# Mutating a minibinder against XisI, step by step

The target is the XisI protein of a Nostoc species, or possibly one domain of it.

Target sequence: MDRVDRYRQNVRDFLENFAADDPEAQLIFDNERDRYLVMHNGWRGEYRIYGCAMQLDLIEGKVWIQHNSTEIFIDRELIGRGVAPQDIVLGFRSPSVRERLAAALLKDVGNKP

Its site centres on strands carrying H40, R44, Y47 to A53 and N68. Around them lie an acidic loop from D21 to E24, a loop from S69 to F73, and F92 and R93.

The binder is an 82-residue miniprotein with four strands and a helix at the site.

Starting binder: MKRFRIFLGRDLPDGSTTIALVSGSTIERALAILDRGEIPIPPELAAAVKRAVASVDPDYEGKVPFELDGVRYVVLIERVRR

The two are predicted to dock like this:
């Protein structure tokens, strides 16, 4: 199984595990476009319930965290499942913020063997 | 094992829709997510939600209506059950 196929499986497994004990969570996986979502879509009496709990994308061999409305540290969960830290992108941050975070990571690695 | 889902919505005459969804192990932890950059709502609305639910019990389930600048909202707090 190549690296990107492993990442697809890691993403699906993480989201399935998150949703496993929640019958209201809807897993929406588009394997062709590499878009993986956990959605809520329903009603509580007269109140419309519509929202995304999490969205993960695969783009150019990397896992993008596009949305996270949970207290879970998705990056840490993905790393624990075998996704390399350099292959995780905080898609909910602007490009300039992502560049600053990447520079800070390189500085930390360069300070220690 | 307690897990909460919290929905923020407009409180309209024929129902509401979700503006934001957050979840966490406690009500306070779920509400703290509203301050994170991942959740695209105005900071003043996030603060109003926290004020509206400031005195609910830790195990509260139900709705908490409030107003901000003449607009009616509702917070729906529910527990996730296995």
């Amino acid at each position: 199984m190549d690296r990107v196929d492993r990442y697809r499986q890691n993403v699906r497994d993480f989201l399935e595990n998150f949703a496993a004990d929640d019958p209201e969570a809807q897993l929406i996986f588009d394997n062709e476009r590499d878009r993986y979502l956990v959605m809520h879509n329903g009603w509580r009496g007269e109140y419309r319930i519509y929202g995304c709990a999490m969205q993960l994308d695969l783009i150019e061999g990397k896992v993008w965290i596009q949305h996270n409305s949970t207290e879970i540290f998705i990056d840490r969960e993905l790393i624990g499942r075998g996704v390399a830290p350099q292959d995780i992108v905080l898609g909910f941050r602007s490009p300039s913020v992502r560049e600053r975070l990447a520079a800070a990571l390189l500085k930390d690695v360069g300070n220690k063997p | 094992m307690k897990r909460f889902r919290i929905f923020l919505g407009r409180d309209l005459p024929d129902g509401s829709t979700t503006i934001a969804l957050v979840s966490g192990s406690t009500i306070e932890r779920a509400l703290a997510i509203l301050d994170r950059g991942e959740i695209p709502i105005p900071p003043e609305l996030a603060a109003a939600v926290k004020r509206a639910v400031a005195s609910v019990d830790p195990d509260y389930e139900g709705k908490v209506p409030f107003e901000l600048d003449g607009v009616r909202y509702v917070v729906l707090i529910e527990r996730v059950r296995r």

All structures and binding effects here are computed, and none is measured. Each step mutates the binder and is compared with the baseline, the best design so far.

## Step 1

What follows from V to E at position 22, in strand 2, and S to A at position 25, in a loop?

Prediction: The pair is deleterious. Originally, binder V22 grazes the target's S69, and binder S25 hydrogen-bonds to the target's E71. The mutant cannot be placed reliably, so its contacts are unknown. A new acid near E71 may be repelled, but this step cannot separate the mutations.

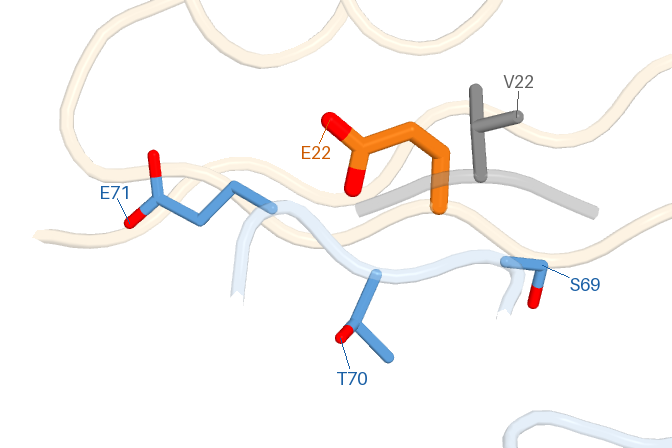
V to E at position 22 near the target's S69, T70 and E71, with the old side chain gray, the new one orange and target residues blue. Dashes in these pictures mark polar contacts in a single prediction; a bond that most other predictions lack is treated as absent in the text.

## Step 2

How does the binder fare with R to E at position 5, in strand 1, and R to Q at loop position 82?

Prediction: It comes out far behind, with no trustworthy bound structure. In the baseline, R5 forms a salt bridge with the target's D22 and lies against H40, while R82 touches the target's D21. Removing positive charges and adding a negative one beside this acidic loop probably creates repulsion.

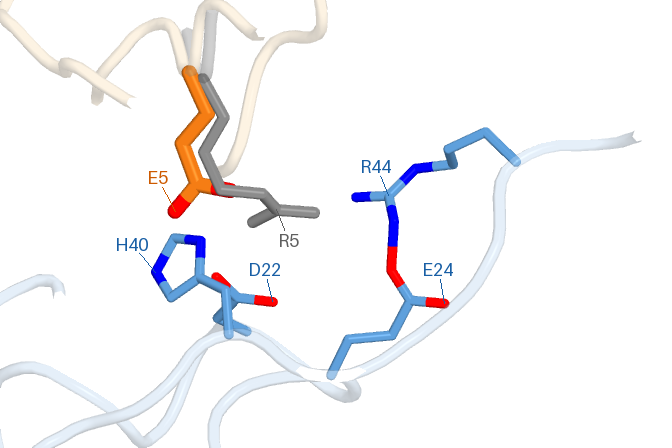
R to E at position 5, with the target's D22, E24, H40 and R44.

## Step 3

What does L to P at position 21, in strand 2, do?

Prediction: It gives a poorer predicted binder, whose placement is uncertain. The leucine rests on the target's H40, G51 and A53, and its backbone hydrogen-bonds to S69. Proline lacks a backbone NH and may distort the strand.

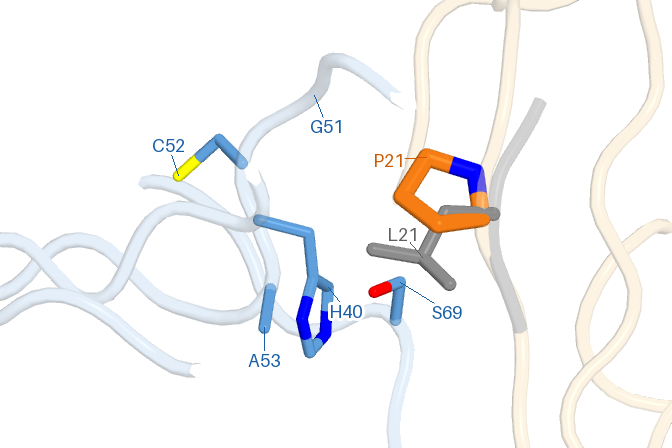
L to P at position 21, with the target's H40, G51, C52, A53 and S69.

## Step 4

What about I to V at helix position 33 and G to F at loop position 37?

Prediction: The pair is beneficial and enters the baseline. Valine keeps isoleucine's contacts with the target's S69, T70 and E71. Phenylalanine lies against the target's R93, which glycine only brushed. Aromatic rings pair well with arginine, a plausible source of the gain, though neither mutation is tested alone.

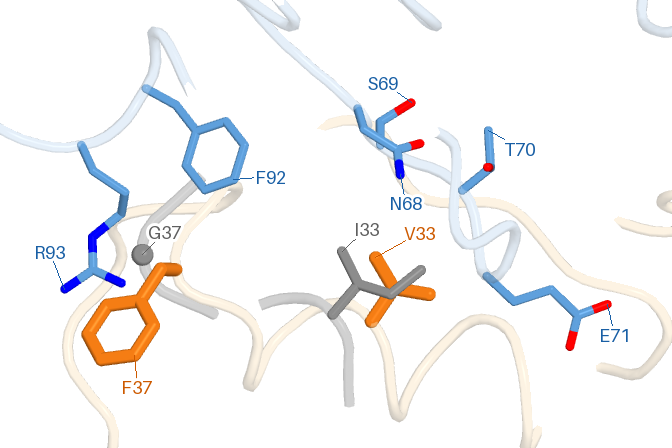
I to V at position 33 and G to F at position 37, with the target's S69 to E71, F92 and R93.

## Step 5

How does E to R at position 78, in strand 4, turn out?

Prediction: The mutation is harmful. Glutamate forms a salt bridge with the target's R44. Arginine bridges to the target's E24 instead, but puts positive charge beside R44, apparently a poor trade.

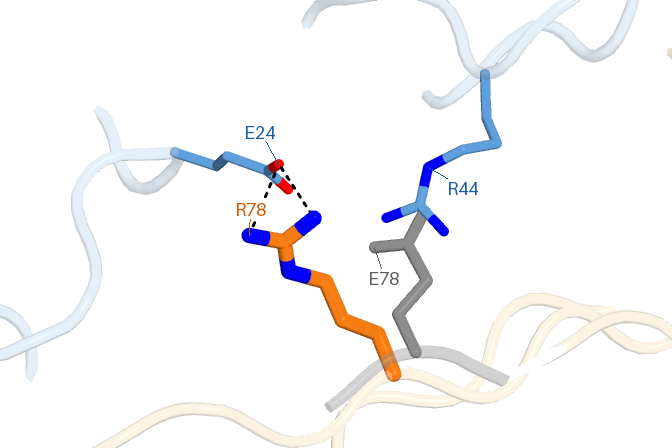
E to R at position 78, with the target's E24 and R44.

## Step 6

What comes of L to F at position 21 and R to K at helix position 29?

Prediction: Together they are neutral, and the baseline stands. Phenylalanine adds the target's H40, C52 and S69 to leucine's current contacts with G51 and A53. Lysine still touches the target's E71 but loses arginine's salt bridge. The effects may cancel, or both may be small.

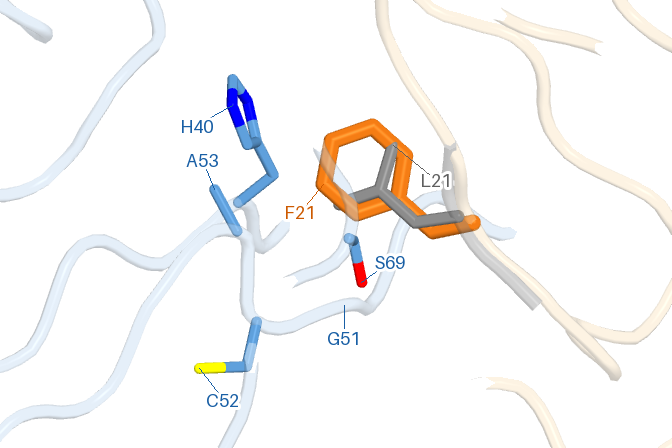
L to F at position 21, with the target's H40, G51, C52, A53 and S69.

## Step 7

Does E to D at loop position 38 matter?

Prediction: It is harmless but is not kept. The shorter acid stays against the target's F92 and loses touch with N68, suggesting that this contact contributes little.

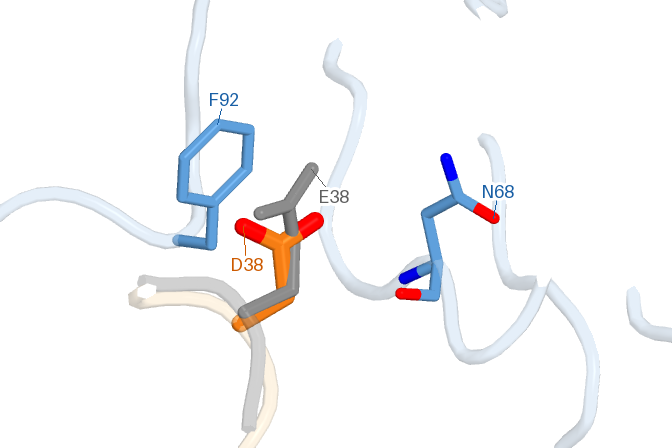
E to D at position 38, with the target's N68 and F92.

## Step 8

What is the effect of V to R at loop position 80?

Prediction: The mutant comes out behind. Arginine keeps valine's contact with the target's D22 and adds a salt bridge to it, while binder L21 slips off the target's A53. The contacts give no clear explanation, but an extra salt bridge evidently guarantees nothing.

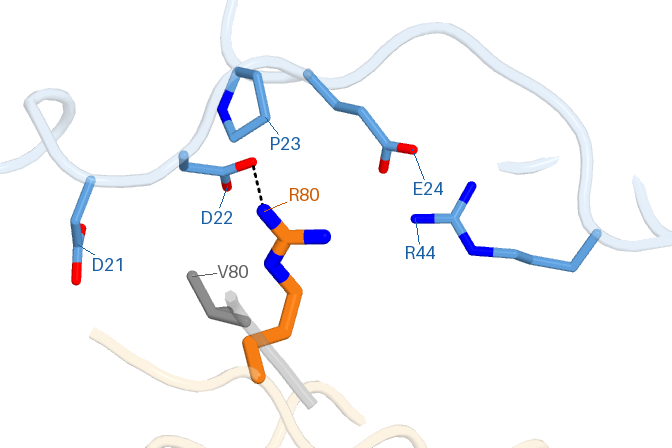
V to R at position 80, with the target's D21 to E24 and R44.

## Step 9

Where does K to P at position 63, in strand 3, lead?

Prediction: It yields a better predicted binder and a new baseline. Both residues lie against the target's Y47, and binder R82 regains contact with the target's D21. A short, uncharged side chain may suit this spot, although the contacts do not settle why.

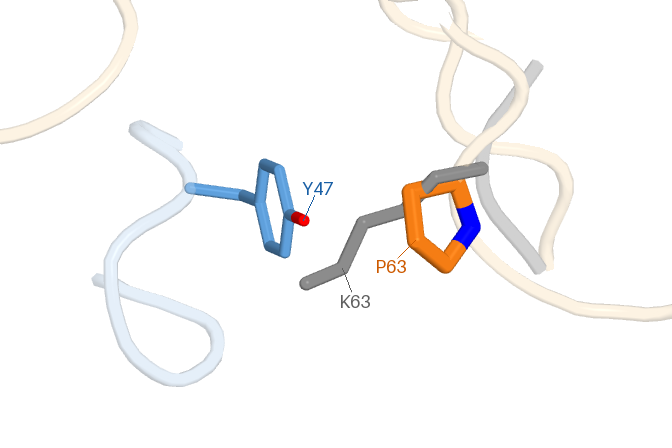
K to P at position 63, with the target's Y47.

## Step 10

What happens in strand 1 with G to N at position 9 and D to E at position 11?

Prediction: The pair is helpful and is carried forward. Neither old residue holds a steady contact. Now asparagine hydrogen-bonds to the backbone of the target's R48, and the longer acid reaches Y47. Binder S16 trades a backbone bond with the target's E46 for contact with R48. Either mutation could supply the gain.

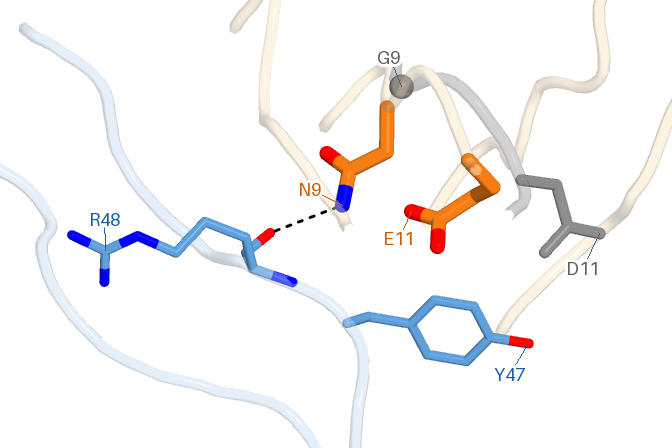
G to N at position 9 and D to E at position 11, with the target's Y47 and R48.

## Step 11

How do S to A at position 16, in strand 2, and E to H at position 38 fare?

Prediction: They are strongly deleterious. Serine lies against the target's Y47 and R48 and hydrogen-bonds to the R48 backbone, whereas alanine only skims this region. Binder E11 also loses the target's Y47. Histidine keeps the target's F92 and adds a bond to the N68 backbone. The lost serine hydroxyl looks the likelier cause, though it is not isolated.

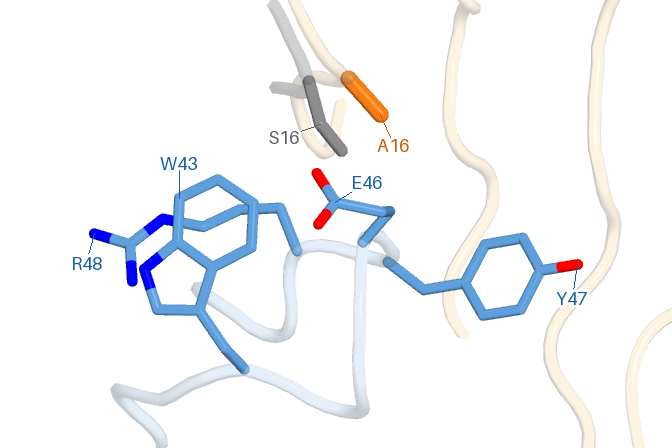
S to A at position 16, with the target's W43, E46, Y47 and R48.

## Step 12

What does S to Y at position 23, in strand 2, bring?

Prediction: The result is neutral, so serine stays. Both residues pair backbone to backbone with the target's S69 and E71. Tyrosine also reaches F18, H40, A53 and T70 and hydrogen-bonds to D22 and H40. Since these additions bring no clear gain, the backbone pairing may be what counts.

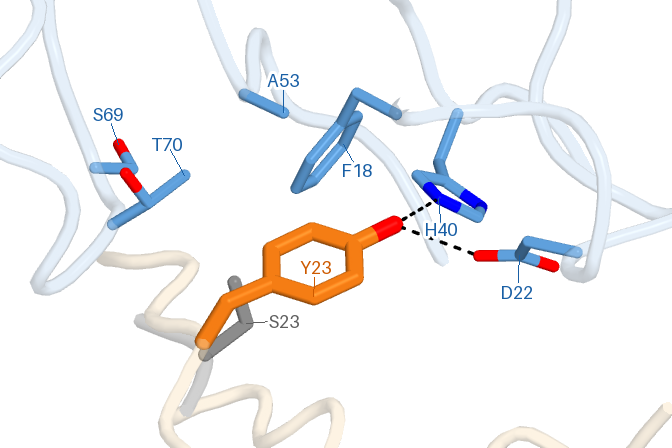
S to Y at position 23, with the target's F18, D22, H40, A53, S69 and T70.

## Step 13

What about E to F at position 11 and R to N at position 82?

Prediction: This is a poorer predicted binder. The new residues still touch the target's Y47 and D21, respectively, but binder S16 loses Y47 and its bond to the R48 backbone. The bulky ring may disturb S16, or the missing positive charge near D21 may be responsible.

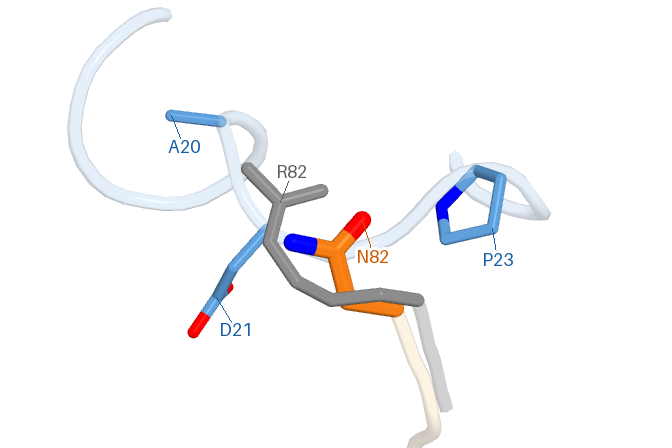
R to N at position 82, with the target's A20, D21 and P23.

## Step 14

What does S to A at position 25 do alone?

Prediction: It is harmless, and the baseline is unchanged. The side-chain hydrogen bond to the target's E71 disappears while the backbone bond remains. The hydroxyl seems dispensable, which points to glutamate at binder position 22 as the trouble in step 1.

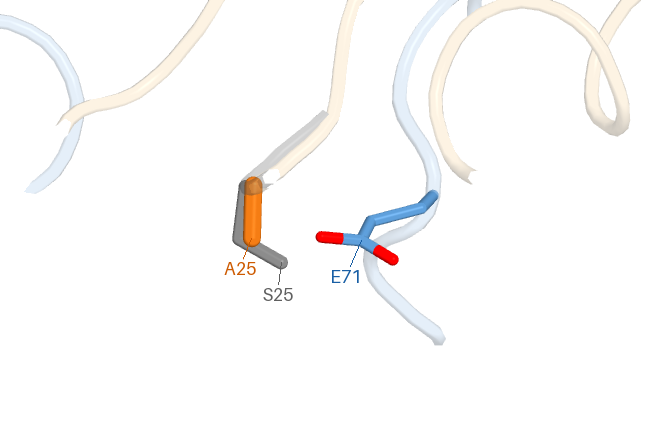
S to A at position 25, with the target's E71.

## Step 15

What follows from E to D at position 11 and G to E at position 24, in strand 2?

Prediction: The mutant falls far behind and has no dependable placement. In the baseline, binder E11 touches the target's Y47, and binder G24 grazes the target's E71. Earlier designs tolerate aspartate at position 11, so suspicion falls on position 24, where glutamate could crowd the paired backbones and repel E71.

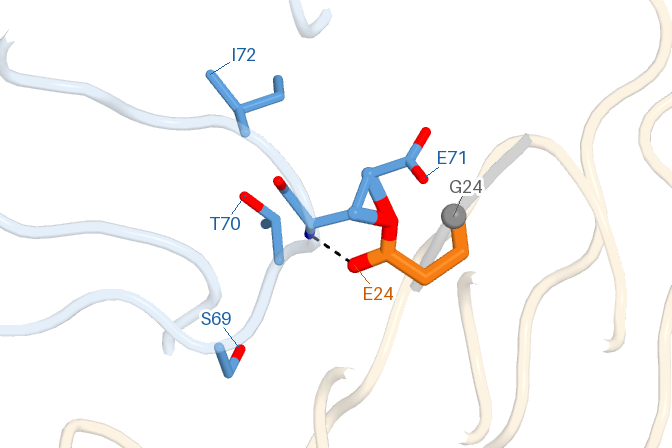
G to E at position 24, with the target's S69 to I72.

## Step 16

How do L to M at position 21 and R to E at position 79, in strand 4, turn out?

Prediction: They come out ahead and join the baseline. Flexible methionine keeps leucine's contacts with the target's G51 and A53 and adds H40 and C52. Position 79 has no steady contact either way. Methionine may fit more snugly, but phenylalanine reached these residues without a net gain, so the charge change could also matter.

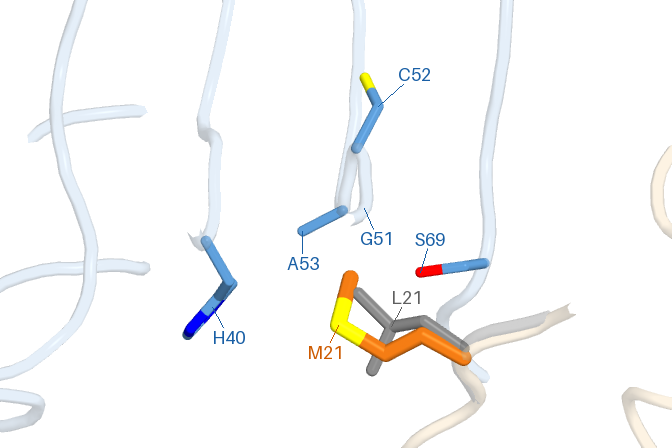
L to M at position 21, with the target's H40, G51, C52, A53 and S69.

## Step 17

What is the effect of P to S at position 63?

Prediction: It is neutral, and proline is retained. Serine touches the target's Y47 just as proline does. The gain in step 9 therefore probably owes more to removing lysine than to proline's rigidity.

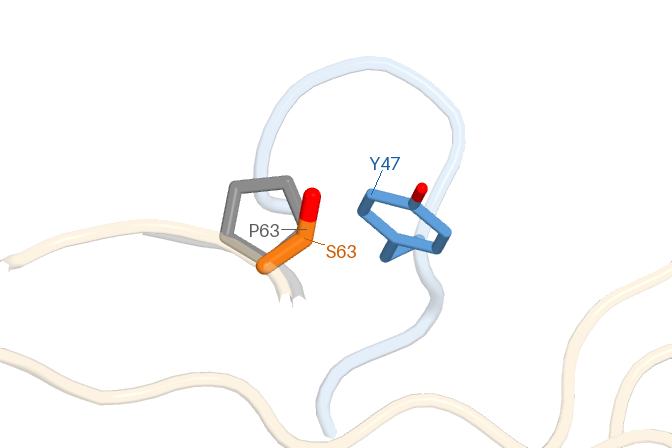
P to S at position 63, with the target's Y47.

## Step 18

Does R to K at position 82 make a difference?

Prediction: The swap is harmless and is not adopted. Both residues form a salt bridge with the target's D21, suggesting that either positive side chain serves.

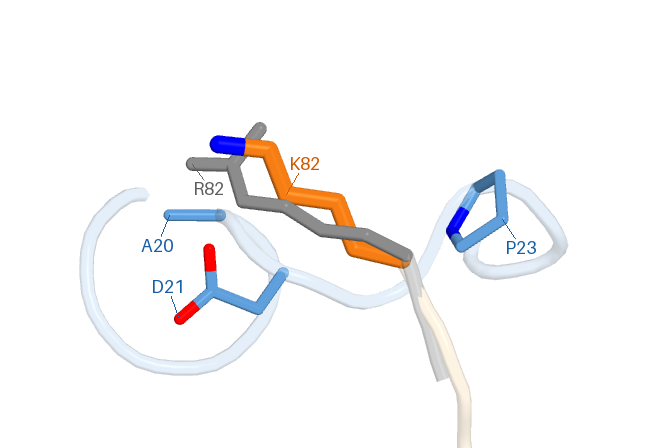
R to K at position 82, with the target's A20, D21 and P23.

## Step 19

What comes of V to S at position 33 and L to I at position 76, in strand 4?

Prediction: The pair is very harmful. Isoleucine keeps leucine's contact with the target's Y47, but serine scarcely reaches the S69 to E71 stretch that valine covers. Lost nonpolar bulk at position 33 is the likelier cause, though isoleucine may contribute.

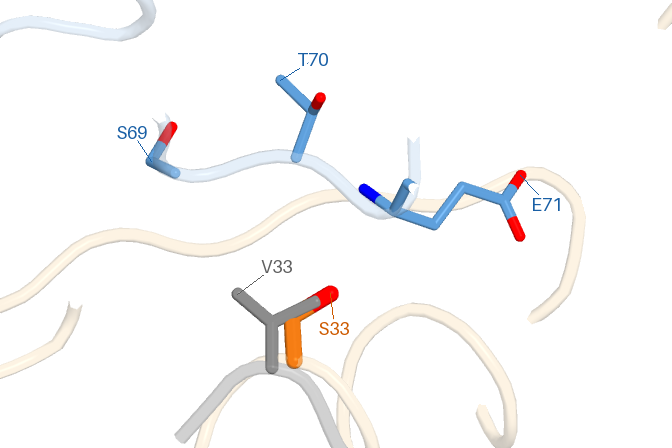
V to S at position 33, with the target's S69, T70 and E71.

## The resulting design

The best design comes from step 16 and combines the mutations of steps 4, 9, 10 and 16. It is a far better predicted binder than the start, with a confidently modelled interface.

Final binder: MKRFRIFLNRELPDGSTTIAMVSGSTIERALAVLDRFEIPIPPELAAAVKRAVASVDPDYEGPVPFELDGVRYVVLIEEVRR

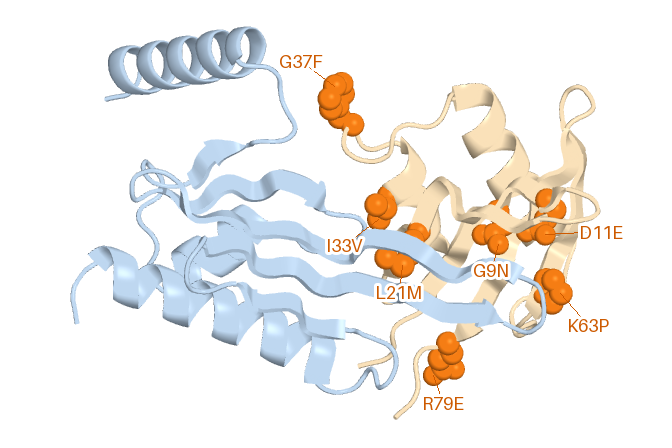
The final complex, with the target pale blue, the binder pale orange and side chains that differ from the start as orange spheres.

## What this target wants

The predictions favor a binder whose strand 2 runs closely along the target. Binder S23 pairs with the backbone of the target's S69 and E71, while binder N9, S16 and T18 offer small polar side chains to the backbone around the target's R48.

Nonpolar contact is favored at binder position 21, with methionine over the target's H40 and G51 to A53, and at position 33, with valine against S69 to E71. The best design also sets phenylalanine at position 37 against the target's R93. It surrounds the target's Y47 with binder E11, V74, L76 and a short, uncharged residue at position 63.

The favored charges are arginine at binder position 5 and arginine or lysine at 82, facing the acidic loop, and glutamate at 78, facing the target's R44.

The predictions argue against proline at binder position 21 and arginine at 78 or 80. Less certainly, because these mutations come in pairs, they argue against acids at 5, 22 or 24, alanine at 16 and serine at 33. Added contacts alone do not ensure better predicted binding.